# Reading an antibody interface on Bacillaceae sulfurtransferase

Target, Bacillaceae sulfurtransferase: MVFYILIAAIITFYSYQRYAPVLGVYKVNDYSVFEKEFILDLRDYQTTAKEPINNSINIPYAYLKRFYKEIPTNKLMIIATDSVEKNLAIRFLIKKKFKVTGYLIKVNLKN

Starting antibody, heavy and light variable domains, each numbered sequentially: VH: QVQLVQSGAEVKKPGASVKVSCETSGYTLFIPMISWVRQAPGHGLEWMGWIFTIFGIENYAQKLQGRVTMTTDTSTSTAYMELRSLRSDDTAVYYCARGLPATFSADYWGQGTLVTVSS VL: DIQMTQSPSSVSASVGDRVTITCRASQGYKYYRAWFQHKPGKAPKLLIYALSFRFSGVPSRFSGSGSGTDFTLTISSLQPEDFATYYCQQGYFKDGTFGQGTRLEIK

Backbone model:
Amino acid sequence: MVFYILIAAIITFYSYQRYAPVLGVYKVNDYSVFEKEFILDLRDYQTTAKEPINNSINIPYAYLKRFYKEIPTNKLMIIATDSVEKNLAIRFLIKKKFKVTGYLIKVNLKN
Amino acid sequence: QVQLVQSGAEVKKPGASVKVSCETSGYTLFIPMISWVRQAPGHGLEWMGWIFTIFGIENYAQKLQGRVTMTTDTSTSTAYMELRSLRSDDTAVYYCARGLPATFSADYWGQGTLVTVSS
Amino acid sequence: DIQMTQSPSSVSASVGDRVTITCRASQGYKYYRAWFQHKPGKAPKLLIYALSFRFSGVPSRFSGSGSGTDFTLTISSLQPEDFATYYCQQGYFKDGTFGQGTRLEIK
């Protein structure tokens, strides 16, 4: 009984972190926001080297937990590759005392 | 404390190759990014390339493409830069530096290695 | 490749003076702009990264700023230890171009 309850709690927590939207963080549709906000681009280097975003710093999502302390500000918006990555990244950044003002979804380039 | 210690000065003839080492200490075995920069006498700093050990990616200055190879050895915490087909205008002090992946900024630098190319 | 124009090539100044050095990049990755100090016989030293942020241990008299293609290093009150050559850099992934340098000399 207790063992199965603990497993179910772990699975529920994991699913919530991945799939539940973060309240108060809104999708952005307009490139004009890039001119005013500090942008964290979570896409891989192959993509951003070909399609760079001028007002951004690029940390691929796989390395965010390792390199987030190098981000020079605490207020930012993000570019993420999908909704799961977006949810996980925003929760991580808020936990690390960042203010996340918005997000945009852009996929990585394929070969 | 992060420290980068480079190999000693070298004298080479035109057409030869040189391999400069850059041993890191105060790191764990993980070296995320190393940059190489040189300065010829009477000239400014010249970027040679980056190596991103965590991504298996090297990027070289266009001028040096085909003549330069940058590698790392994680077992010894050492980065290497090899420059081939040396010419007299390759005479310079060669620096390694740790790069910060988020900003590409070179925060800690080695002491420099003088490479002299003369007949 | 990014084209980088740094000005002036040299400046002669006195202790206490305010000095401004400017770089123009042909293409801009705003938050990949940095400034370095280089003294003879020593390795270069990072002063400013991500356009305007001082690196750890850098005195507050050093500041960076910029807009569009132009970015600047300002030393608000020159000290004797500040006589050196200064380099801008804009670096991202495939490019790490330096400016040609500005030699700051005592008047």
């Amino acid at each position: 009984m207790v063992f199965y309850i603990l497993i179910a709690a772990i699975i529920t927590f994991y699913s919530y972190q991945r799939y539940a939207p973060v309240l108060g963080v809104y999708k952005v549709n307009d490139y004009s926001v890039f001119e005013k906000e500090f942008i964290l681009d979570l896409r891989d280097y192959q993509t951003t080297a070909k399609e760079p975003i001028n007002n951004s710093i690029n940390i691929p999502y796989a390395y965010l937990k390792r390199f987030y302390k190098e981000i020079p500000t605490n207020k930012l918006m993000i570019i993420a590759t999908d909704s799961v990555e977006k949810n996980l990244a925003i929760r991580f950044l808020i936990k690390k005392k960042f203010k996340v003002t918005g997000y945009l979804i852009k996929v990585n380039l394929k070969n | 404390q992060v420290q980068l210690v480079q190999s000693g000065a070298e004298v080479k003839k035109p057409g030869a190759s040189v391999k400069v080492s850059c041993e890191t200490s105060g790191y764990t075995l993980f070296i995320p990014m190393i940059s190489w920069v040189r300065q010829a006498p009477g000239h400014g700093l010249e970027w040679m390339g980056w190596i991103f050990t965590i991504f298996g990616i090297e990027n070289y200055a266009q001028k040096l493409q085909g003549r330069v190879t940058m590698t790392t050895d994680t077992s010894t915490s050492t980065a290497y830069m090899e420059l081939r087909s040396l010419r007299s205008d390759d005479t310079a002090v060669y620096y390694c530096a740790r790069g910060l992946p988020a900003t590409f900024s070179a925060d800690y630098w080695g002491q420099g290695t003088l490479v002299t190319v003369s007949s | 490749d990014i084209q980088m124009t740094q000005s002036p090539s040299s400046v002669s100044a006195s202790v206490g003076d305010r000095v401004t050095i400017t770089c123009r990049a042909s293409q801009g990755y705003k938050y990949y702009r940095a400034w370095f100090q280089h003294k003879p016989g020593k390795a270069p030293k990072l002063l400013i990264y991500a356009l305007s942020f001082r690196f750890s241990g850098v005195p507050s008299r050093f500041s960076g700023s910029g807009s569009g293609t132009d970015f600047t290093l300002t030393i608000s009150s020159l000290q004797p230890e500040d006589f050196a050559t200064y380099y801008c850099q804009q670096g991202y992934f495939k490019d790490g171009t330096f400016g040609q340098g500005t030699r700051l000399e005592i008047k």

The structures and the effects of every mutation here are computed, the effects from interface scores; nothing was measured in the laboratory.

## Light-chain CDR-L1 along target residues 52 to 58

Q: Trial 1 puts leucine in place of Tyr31 and valine in place of Tyr32, both in light-chain CDR-L1. How does the complex respond?

A: The pair is predicted to destabilize the complex strongly, so the working design stays as it was. Tyr31 packs against target Phe38, Asn55, Ser56 and Ile57, while Tyr32 packs on Ile57 and its side chain hydrogen-bonds to the backbone of Asn58. The model finds no reliable pose for the variant, so its new contacts cannot be read. One likely factor is that valine cannot make Tyr32's side-chain hydrogen bond.

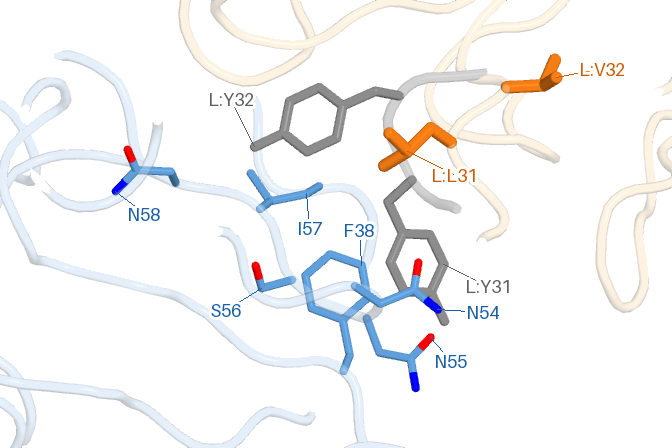
Light-chain leucine in place of Tyr31 and valine in place of Tyr32, laid onto the working design's pose, with old side chains gray, new ones orange and target Phe38, Asn54, Asn55, Ser56, Ile57 and Asn58 blue. These views use one predicted model apiece and draw its polar contacts as dashes; the text goes by what most predictions agree on, which may be fewer bonds.

Q: Trial 2 keeps an aromatic ring at one of these positions: phenylalanine in place of Tyr31, with proline in place of Tyr32 and leucine in place of Phe93 in light-chain CDR-L3. Does the ring preserve binding?

A: This trio is predicted to be severely damaging, and the working design is unchanged. Phe93 normally packs on target Tyr45 and Ala49, beyond the strand contacts of the two tyrosines. Again no trustworthy pose emerges. Proline, like valine, lacks a side-chain hydrogen-bonding group, which may contribute, but the three mutations cannot be separated.

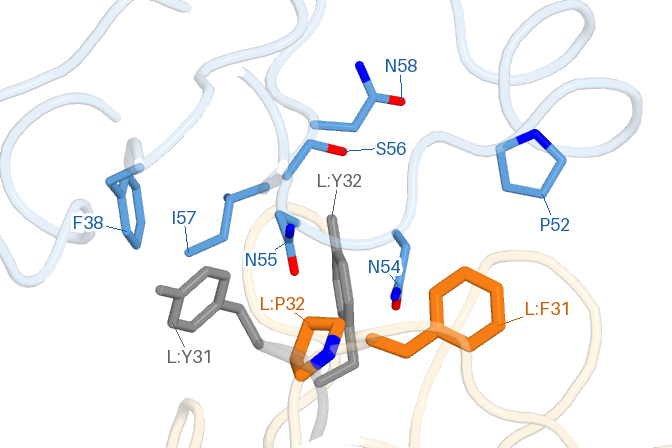
Light-chain phenylalanine in place of Tyr31 and proline in place of Tyr32, laid onto the working design's pose, with target Phe38, Pro52, Asn54, Asn55, Ser56, Ile57 and Asn58.

Q: Trial 3 makes one CDR-L1 residue larger and another smaller: tryptophan in place of light-chain Tyr29 and threonine in place of Tyr31. What is the result?

A: The pair is predicted to weaken binding plainly, and neither mutation is kept. Tyr29 packs on target Pro52, but Trp29 holds no lasting contact there. Thr31 also loses the broad packing of Tyr31, perhaps because it is too small to cover the same surface.

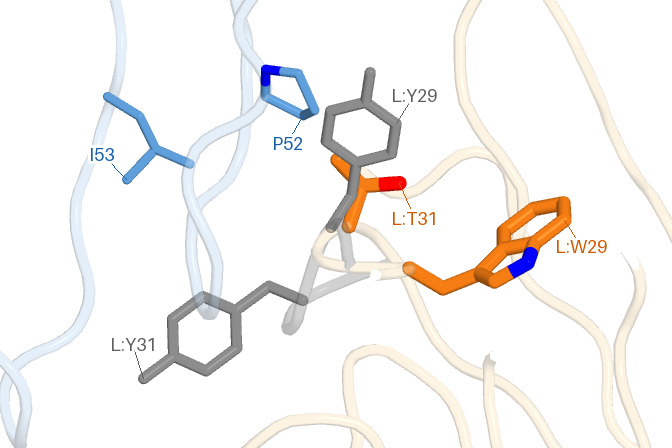
Light-chain threonine in place of Tyr31 and tryptophan in place of Tyr29, with the old binder laid onto the new pose, near target Pro52 and Ile53.

## Both chains, from target Glu70 to Asn54

Q: Trial 4 brings glutamate in place of heavy-chain Phe30 (CDR-H1), tyrosine in place of heavy-chain Ala102 (CDR-H3) and valine in place of light-chain Tyr29. Can the interface absorb all three?

A: The combination is expected to hurt badly, so the working design stands. Phe30 packs on target Arg66. Ala102 packs on Ile59 and Glu70 and makes a backbone hydrogen bond to Glu70. The variant has no dependable pose. Tyrosine's bulk at position 102 may be hard to fit, though the trial does not isolate it.

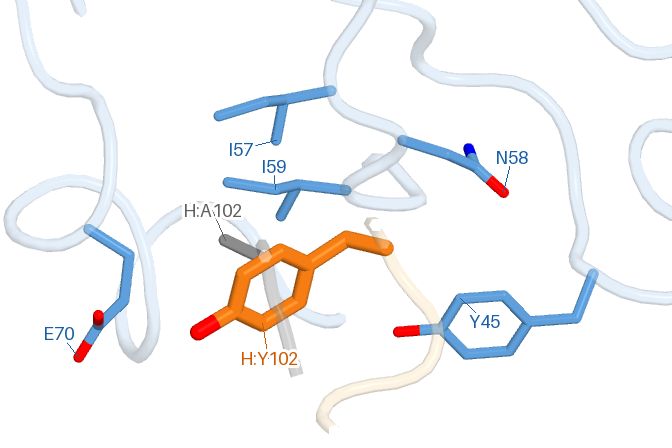
Heavy-chain tyrosine in place of Ala102, with target Tyr45, Ile57, Asn58, Ile59 and Glu70.

Q: Trial 5 tests valine in place of Lys30, serine in place of Tyr31 and leucine in place of Phe93, all in the light chain. Which contacts survive?

A: Binding is predicted to weaken plainly, and nothing is carried forward. Leu93 still packs on target Tyr45 and Ala49. Ser31 keeps Asn55 and Ser56 and adds a side-chain hydrogen bond to the backbone of Ser56, but loses Phe38 and Ile57. Val30 only grazes Asn54 and Asn55, without Lys30's backbone hydrogen bond to Asn54. Serine's small size probably explains the lost packing.

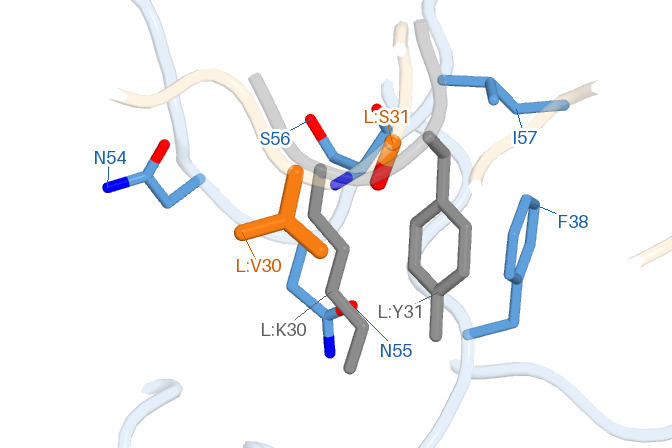
Light-chain serine in place of Tyr31 and valine in place of Lys30, with target Phe38, Asn54, Asn55, Ser56 and Ile57.

## Heavy-chain CDR-H3 around Tyr45 and Phe67

Q: Trial 6 combines glutamate in place of heavy-chain Pro101 (CDR-H3), valine in place of light-chain Tyr49 (framework) and leucine in place of light-chain Tyr92 (CDR-L3). What does the model predict?

A: It predicts strong destabilization of the complex, leaving the working design as before. Pro101 packs on target Phe67 and makes a backbone hydrogen bond to Tyr45; Tyr49 packs on Pro72; Tyr92 packs on and hydrogen-bonds to Thr48 and Asn58. The variant's pose is too uncertain to interpret. Leucine's inability to replace Tyr92's hydrogen bonds is one plausible cost.

Q: Trial 7 places glutamate in place of heavy-chain Phe55 (CDR-H2), glycine in place of heavy-chain Pro101 and asparagine in place of light-chain Tyr32. How does this set fare?

A: It is predicted to be plainly damaging, and the working design does not change. Phe55 packs on target Tyr45 and Tyr63, but Glu55 just touches Tyr63. Gly101 trades the backbone hydrogen bond to Tyr45 for one to Glu70 and loses Phe67, probably because it has no side chain to cover that ring. Asn32 makes only light contact with Ser56 and Ile57. The whole pose shifts, so the blame cannot be divided.

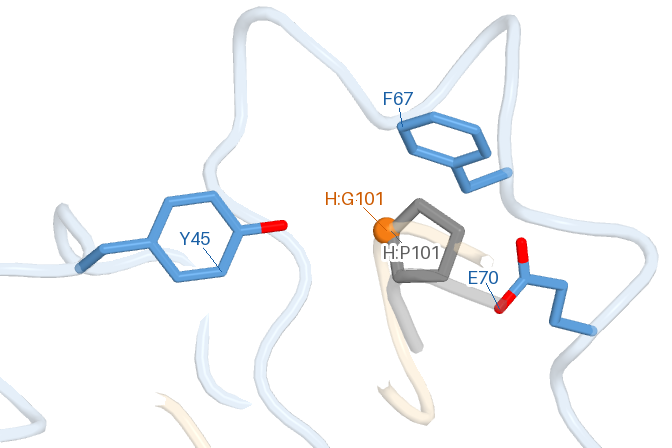
Heavy-chain glycine in place of Pro101, with target Tyr45, Phe67 and Glu70.

## Light-chain loops and their heavy-chain neighbors

Q: Trial 8 uses leucine in place of heavy-chain Phe30, tyrosine in place of heavy-chain Pro32 (CDR-H1) and leucine in place of light-chain Phe93. Does binding move?

A: The set is predicted to be tolerated, with about the same binding, so the working design is retained. Leu30 loses target Arg66, and Tyr32 exchanges packing on Phe67 for a faint touch on Glu70. Leu93 keeps Tyr45 and Ala49. Heavy-chain Ile31 now packs on Arg66 and Phe67, which may offset the losses, including those of Leu100 and Ala102 at Glu70.

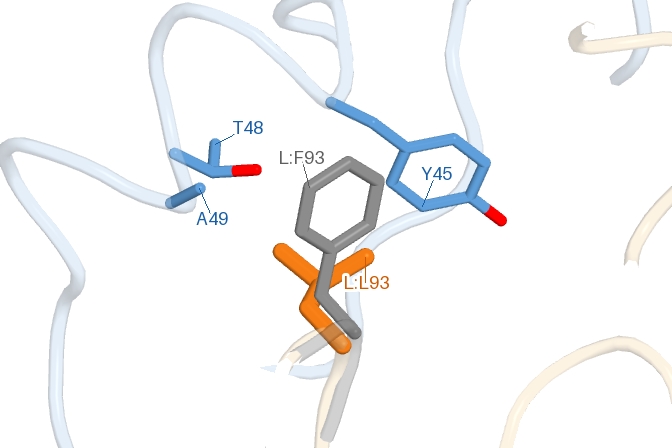
Light-chain leucine in place of Phe93, with target Tyr45, Thr48 and Ala49.

Q: Trial 9 pairs the same leucine in place of light-chain Phe93 with leucine in place of heavy-chain Phe55 and aspartate in place of light-chain Phe53 (CDR-L2). What changes in this company?

A: The complex is predicted to be strongly destabilized, and all three mutations are dropped. Phe53 packs on target Pro72 and Thr73, and Phe55 on Tyr45 and Tyr63. No pose is reliable enough to show what replaces those contacts. Charged aspartate is a poor chemical match for packing on proline, which may matter here.

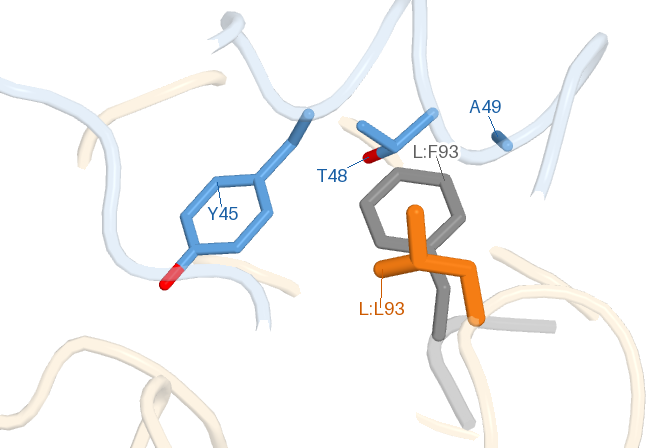
Light-chain leucine in place of Phe93, with target Tyr45, Thr48 and Ala49.

Q: Trial 10 trims three CDR-L1 tyrosines in the light chain: leucine in place of Tyr29, valine in place of Tyr31 and alanine in place of Tyr32. Is the loop still effective?

A: The trio is predicted to weaken binding plainly, and the working design holds. Leu29 still packs on target Pro52. Val31, however, only brushes Ile53, and Ala32 has no stable contact. Their smaller side chains likely leave the strand surface poorly covered.

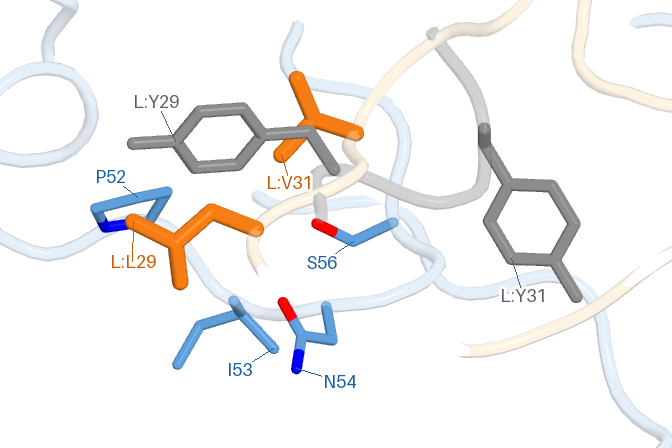
Light-chain valine in place of Tyr31 and leucine in place of Tyr29, with the old binder laid onto the new pose, near target Pro52, Ile53, Asn54 and Ser56.

Q: Trial 11 offers a charge to target Glu70, with arginine in place of heavy-chain Leu100 (CDR-H3), alongside glycine in place of light-chain Tyr32 and serine in place of light-chain Phe93. What is the net effect?

A: Together they are expected to hurt plainly, so none is adopted. Arg100 does form a salt bridge with Glu70, where Leu100 only packs. But Gly32 loses Ile57 and Asn58, Ser93 barely reaches Ala49, and heavy-chain Ala102 lets go of Glu70. The new charge pairing apparently does not repay the losses.

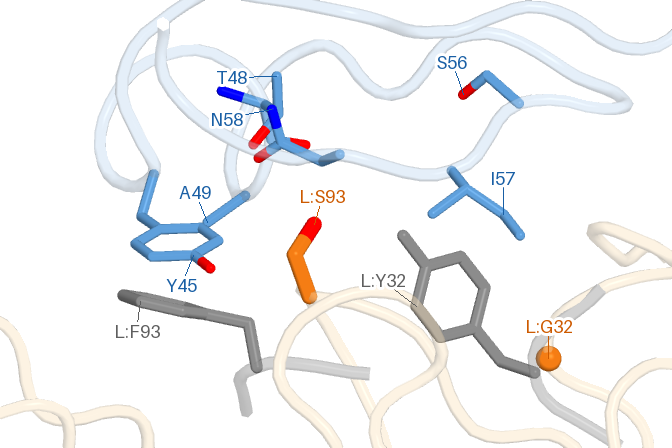
Light-chain serine in place of Phe93 and glycine in place of Tyr32, with target Tyr45, Thr48, Ala49, Ser56, Ile57 and Asn58.

## The helix face and the asparagine-bearing loop

Q: Trial 12 introduces aspartate in place of heavy-chain Ile31 (CDR-H1), valine in place of heavy-chain Pro101 and tyrosine in place of light-chain Phe53. What happens?

A: The trio is predicted to strengthen binding plainly, and all three mutations enter the working design. Val101 keeps its packing on target Phe67 and moves its backbone hydrogen bond from Tyr45 to Glu70. Tyr53 keeps Pro72 but not Thr73, and position 31 has no steady contact before or after. Heavy-chain Ile54 gains Arg66 while Pro32 loses Phe67. These mixed contacts do not clearly explain the gain.

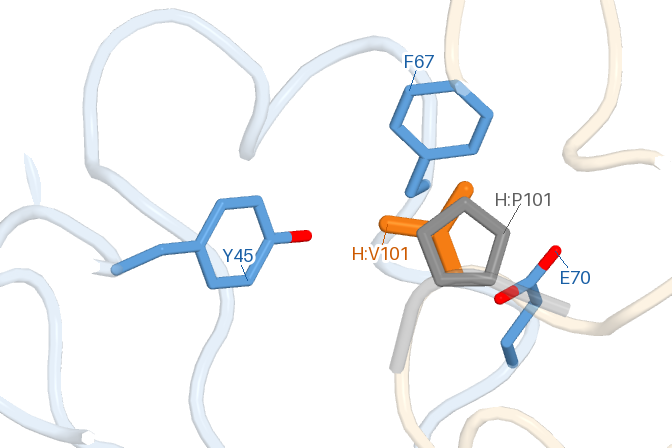
Heavy-chain valine in place of Pro101, with target Tyr45, Phe67 and Glu70.

Q: Trial 13 puts arginine in place of Tyr31 and tyrosine in place of Phe93, both in the light chain. Do these polar groups suit their surroundings?

A: The pair is predicted to be plainly advantageous, and both mutations are carried forward. Arg31 retains the packing on target Phe38, Asn55, Ser56 and Ile57 and adds a hydrogen bond to Asn55. Tyr93 still packs on Tyr45 and Ala49. Arginine, long and polar, probably suits this mixed surface, though the trial does not separate it from Tyr93.

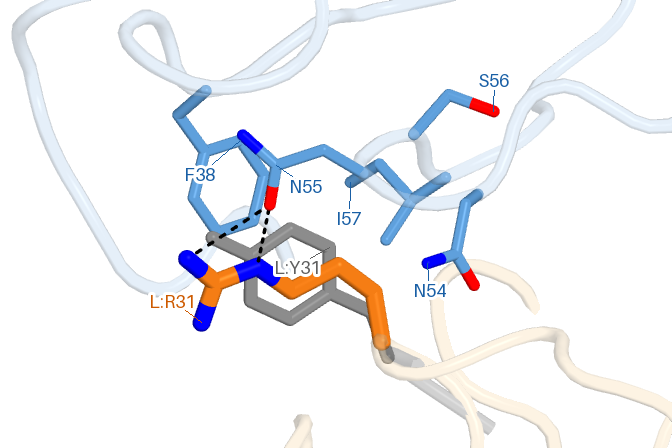
Light-chain arginine in place of Tyr31, with target Phe38, Asn54, Asn55, Ser56 and Ile57.

Q: Trial 14 tries tyrosine in place of heavy-chain Pro32, glutamate in place of heavy-chain Phe55 and tryptophan in place of light-chain Tyr93. Where does this leave the complex?

A: The set is predicted to stabilize the complex plainly, and all three join the working design. Glu55 stays packed on target Tyr45 and Tyr63 and adds a hydrogen bond to Tyr63. Trp93 keeps Tyr45 but drops Ala49, and Tyr32 barely meets Glu70. Heavy-chain Asp31 now forms a salt bridge with Arg66, an attraction of opposite charges that may help.

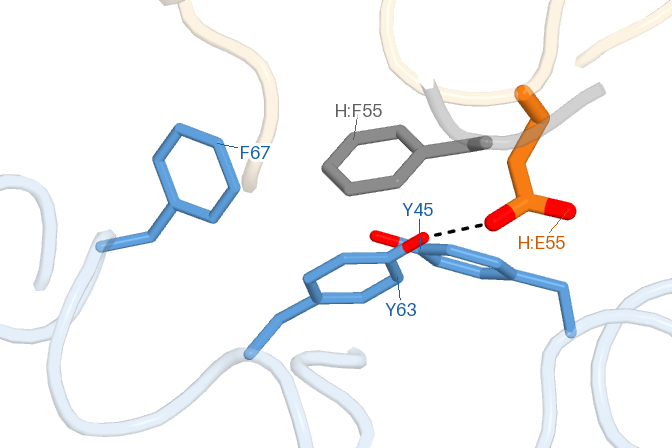
Heavy-chain glutamate in place of Phe55, with target Tyr45, Tyr63 and Phe67.

## CDR-H2, CDR-H3 and the light-chain center

Q: Trial 15 sets leucine in place of heavy-chain Ile54 (CDR-H2), methionine in place of light-chain Tyr92 and tyrosine in place of light-chain Trp93. Is the exchange favorable?

A: It is predicted to be severely damaging, and the working design remains. Leu54 keeps target Tyr63 and Phe67 and adds Arg66, while Tyr93 packs on Tyr45 and Ala49. Met92, by contrast, has no steady contact, and heavy-chain Phe30 loses Arg66. Methionine cannot replace Tyr92's side-chain hydrogen bond to the backbone of Thr48, a likely part of the cost.

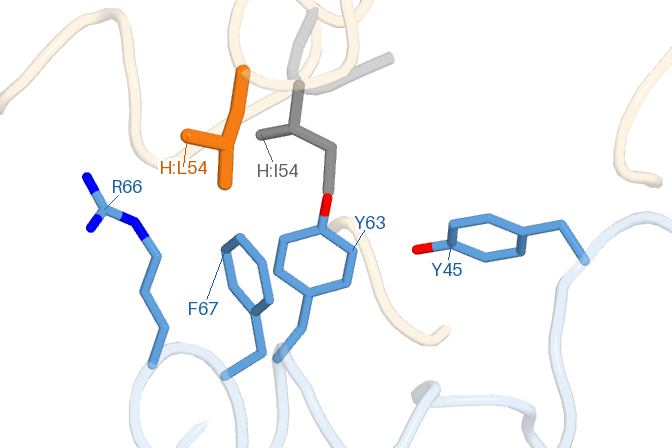
Heavy-chain leucine in place of Ile54, with target Tyr45, Tyr63, Arg66 and Phe67.

Q: Trial 16 makes two serine mutations, in place of heavy-chain Ala102 and in place of light-chain Lys30. Do they alter binding?

A: Both together are predicted to be tolerated, with next to no change, so the working design is kept. Ser102 preserves Ala102's contacts with target Ile59 and Glu70 and adds a side-chain hydrogen bond to Glu70. Ser30 gains hydrogen bonds to Asn54 and Asn55, but light-chain Tyr32 stops packing on Ile57. Small, polar serine seems to fit both places without a net benefit.

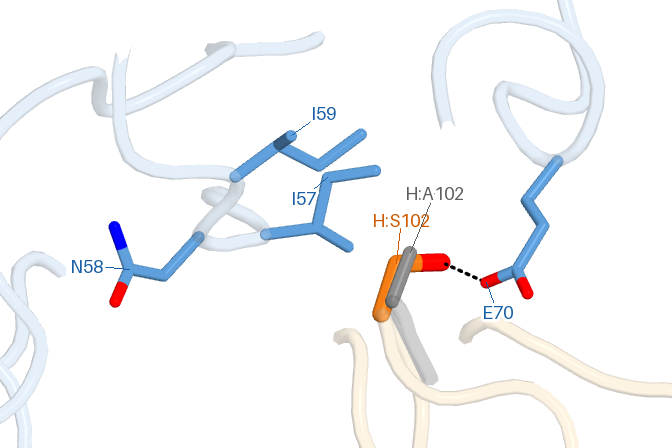
Heavy-chain serine in place of Ala102, with target Ile57, Asn58, Ile59 and Glu70.

Q: Trial 17 joins tryptophan in place of heavy-chain Leu100 with serine in place of light-chain Tyr32. Can extra bulk on one side accompany a smaller residue on the other?

A: The pair is predicted to weaken binding plainly, and the working design is unaltered. Trp100 still packs on target Glu70, as Leu100 does. Ser32 loses both the packing on Ile57 and the hydrogen bond to the backbone of Asn58, probably because it is too short to reach them.

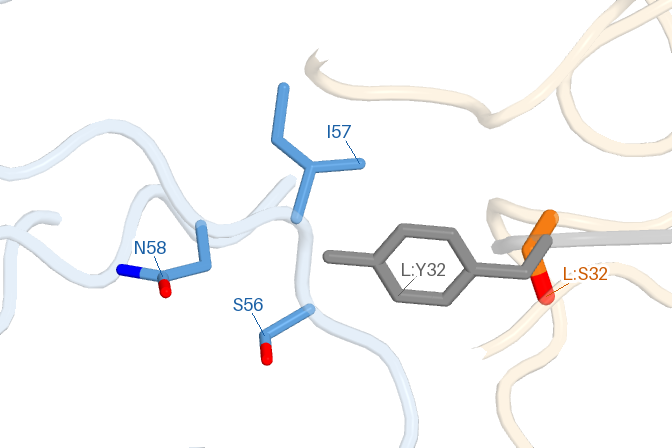
Light-chain serine in place of Tyr32, with target Ser56, Ile57 and Asn58.

Q: Trial 18 returns to the light chain with serine in place of Arg31, asparagine in place of Tyr32 and phenylalanine in place of Tyr49. What do the models show?

A: The trio is predicted to destabilize the complex strongly and is not adopted. Phe49 still packs on target Pro72. Ser31 keeps only a side-chain hydrogen bond to the backbone of Ser56, and Asn32 scarcely meets that residue. Two smaller side chains probably cannot cover what Arg31 and Tyr32 cover.

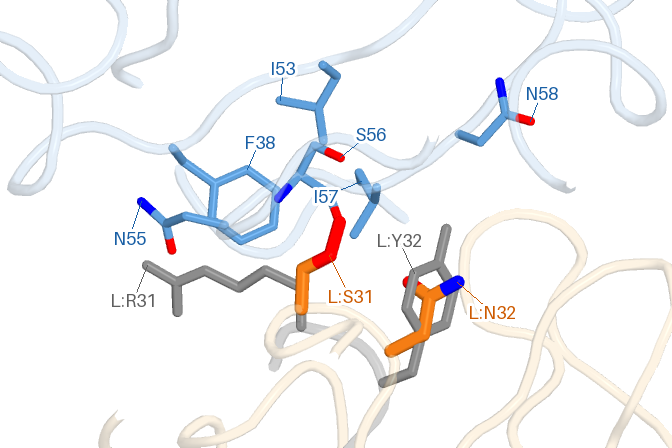
Light-chain serine in place of Arg31 and asparagine in place of Tyr32, with target Phe38, Ile53, Asn55, Ser56, Ile57 and Asn58.

## The final design

The working design from trial 14 is the overall best, and its binding is predicted to be far stronger than the starting antibody's: VH: QVQLVQSGAEVKKPGASVKVSCETSGYTLFDYMISWVRQAPGHGLEWMGWIFTIEGIENYAQKLQGRVTMTTDTSTSTAYMELRSLRSDDTAVYYCARGLVATFSADYWGQGTLVTVSS VL: DIQMTQSPSSVSASVGDRVTITCRASQGYKRYRAWFQHKPGKAPKLLIYALSYRFSGVPSRFSGSGSGTDFTLTISSLQPEDFATYYCQQGYWKDGTFGQGTRLEIK

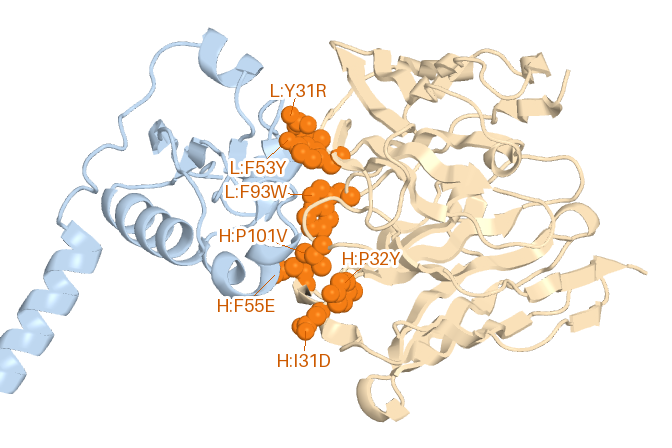
The whole final complex, with the target pale blue, the binder pale orange and the side chains that differ from the start shown as orange spheres.

## What this target wants from a binder

Along target residues Phe38 and Asn55 to Asn58, the predictions favor a long light-chain residue at 31 that combines packing with polar contact, as arginine does, beside tyrosine at 32. Every replacement of Tyr32 appears in a losing set, though never alone. Tyrosine is also the safer choice at light-chain 92, since both sets that replace it with an oily residue lose heavily.

At light-chain 93, an aromatic residue suits target Tyr45. Leucine is tolerated in one set, however, and the order of tyrosine and tryptophan is unsettled. At light-chain 53, tyrosine serves beside Pro72, while aspartate appears only in a losing set.

On the helix face, the predictions favor heavy-chain aspartate at 31 for Arg66, valine at 101 for Phe67, and a small residue, alanine or serine, at 102 near Ile59 and Glu70. Leucine at 100 remains the better-supported partner for Glu70 than arginine or tryptophan, although neither was tested alone. Glutamate at 55 depends on its setting: it sits in one losing set and one winning set.

The main things to avoid are shrinking the light-chain residues at 31 and 32, and giving up Tyr92's hydrogen bonding for a single attractive contact elsewhere.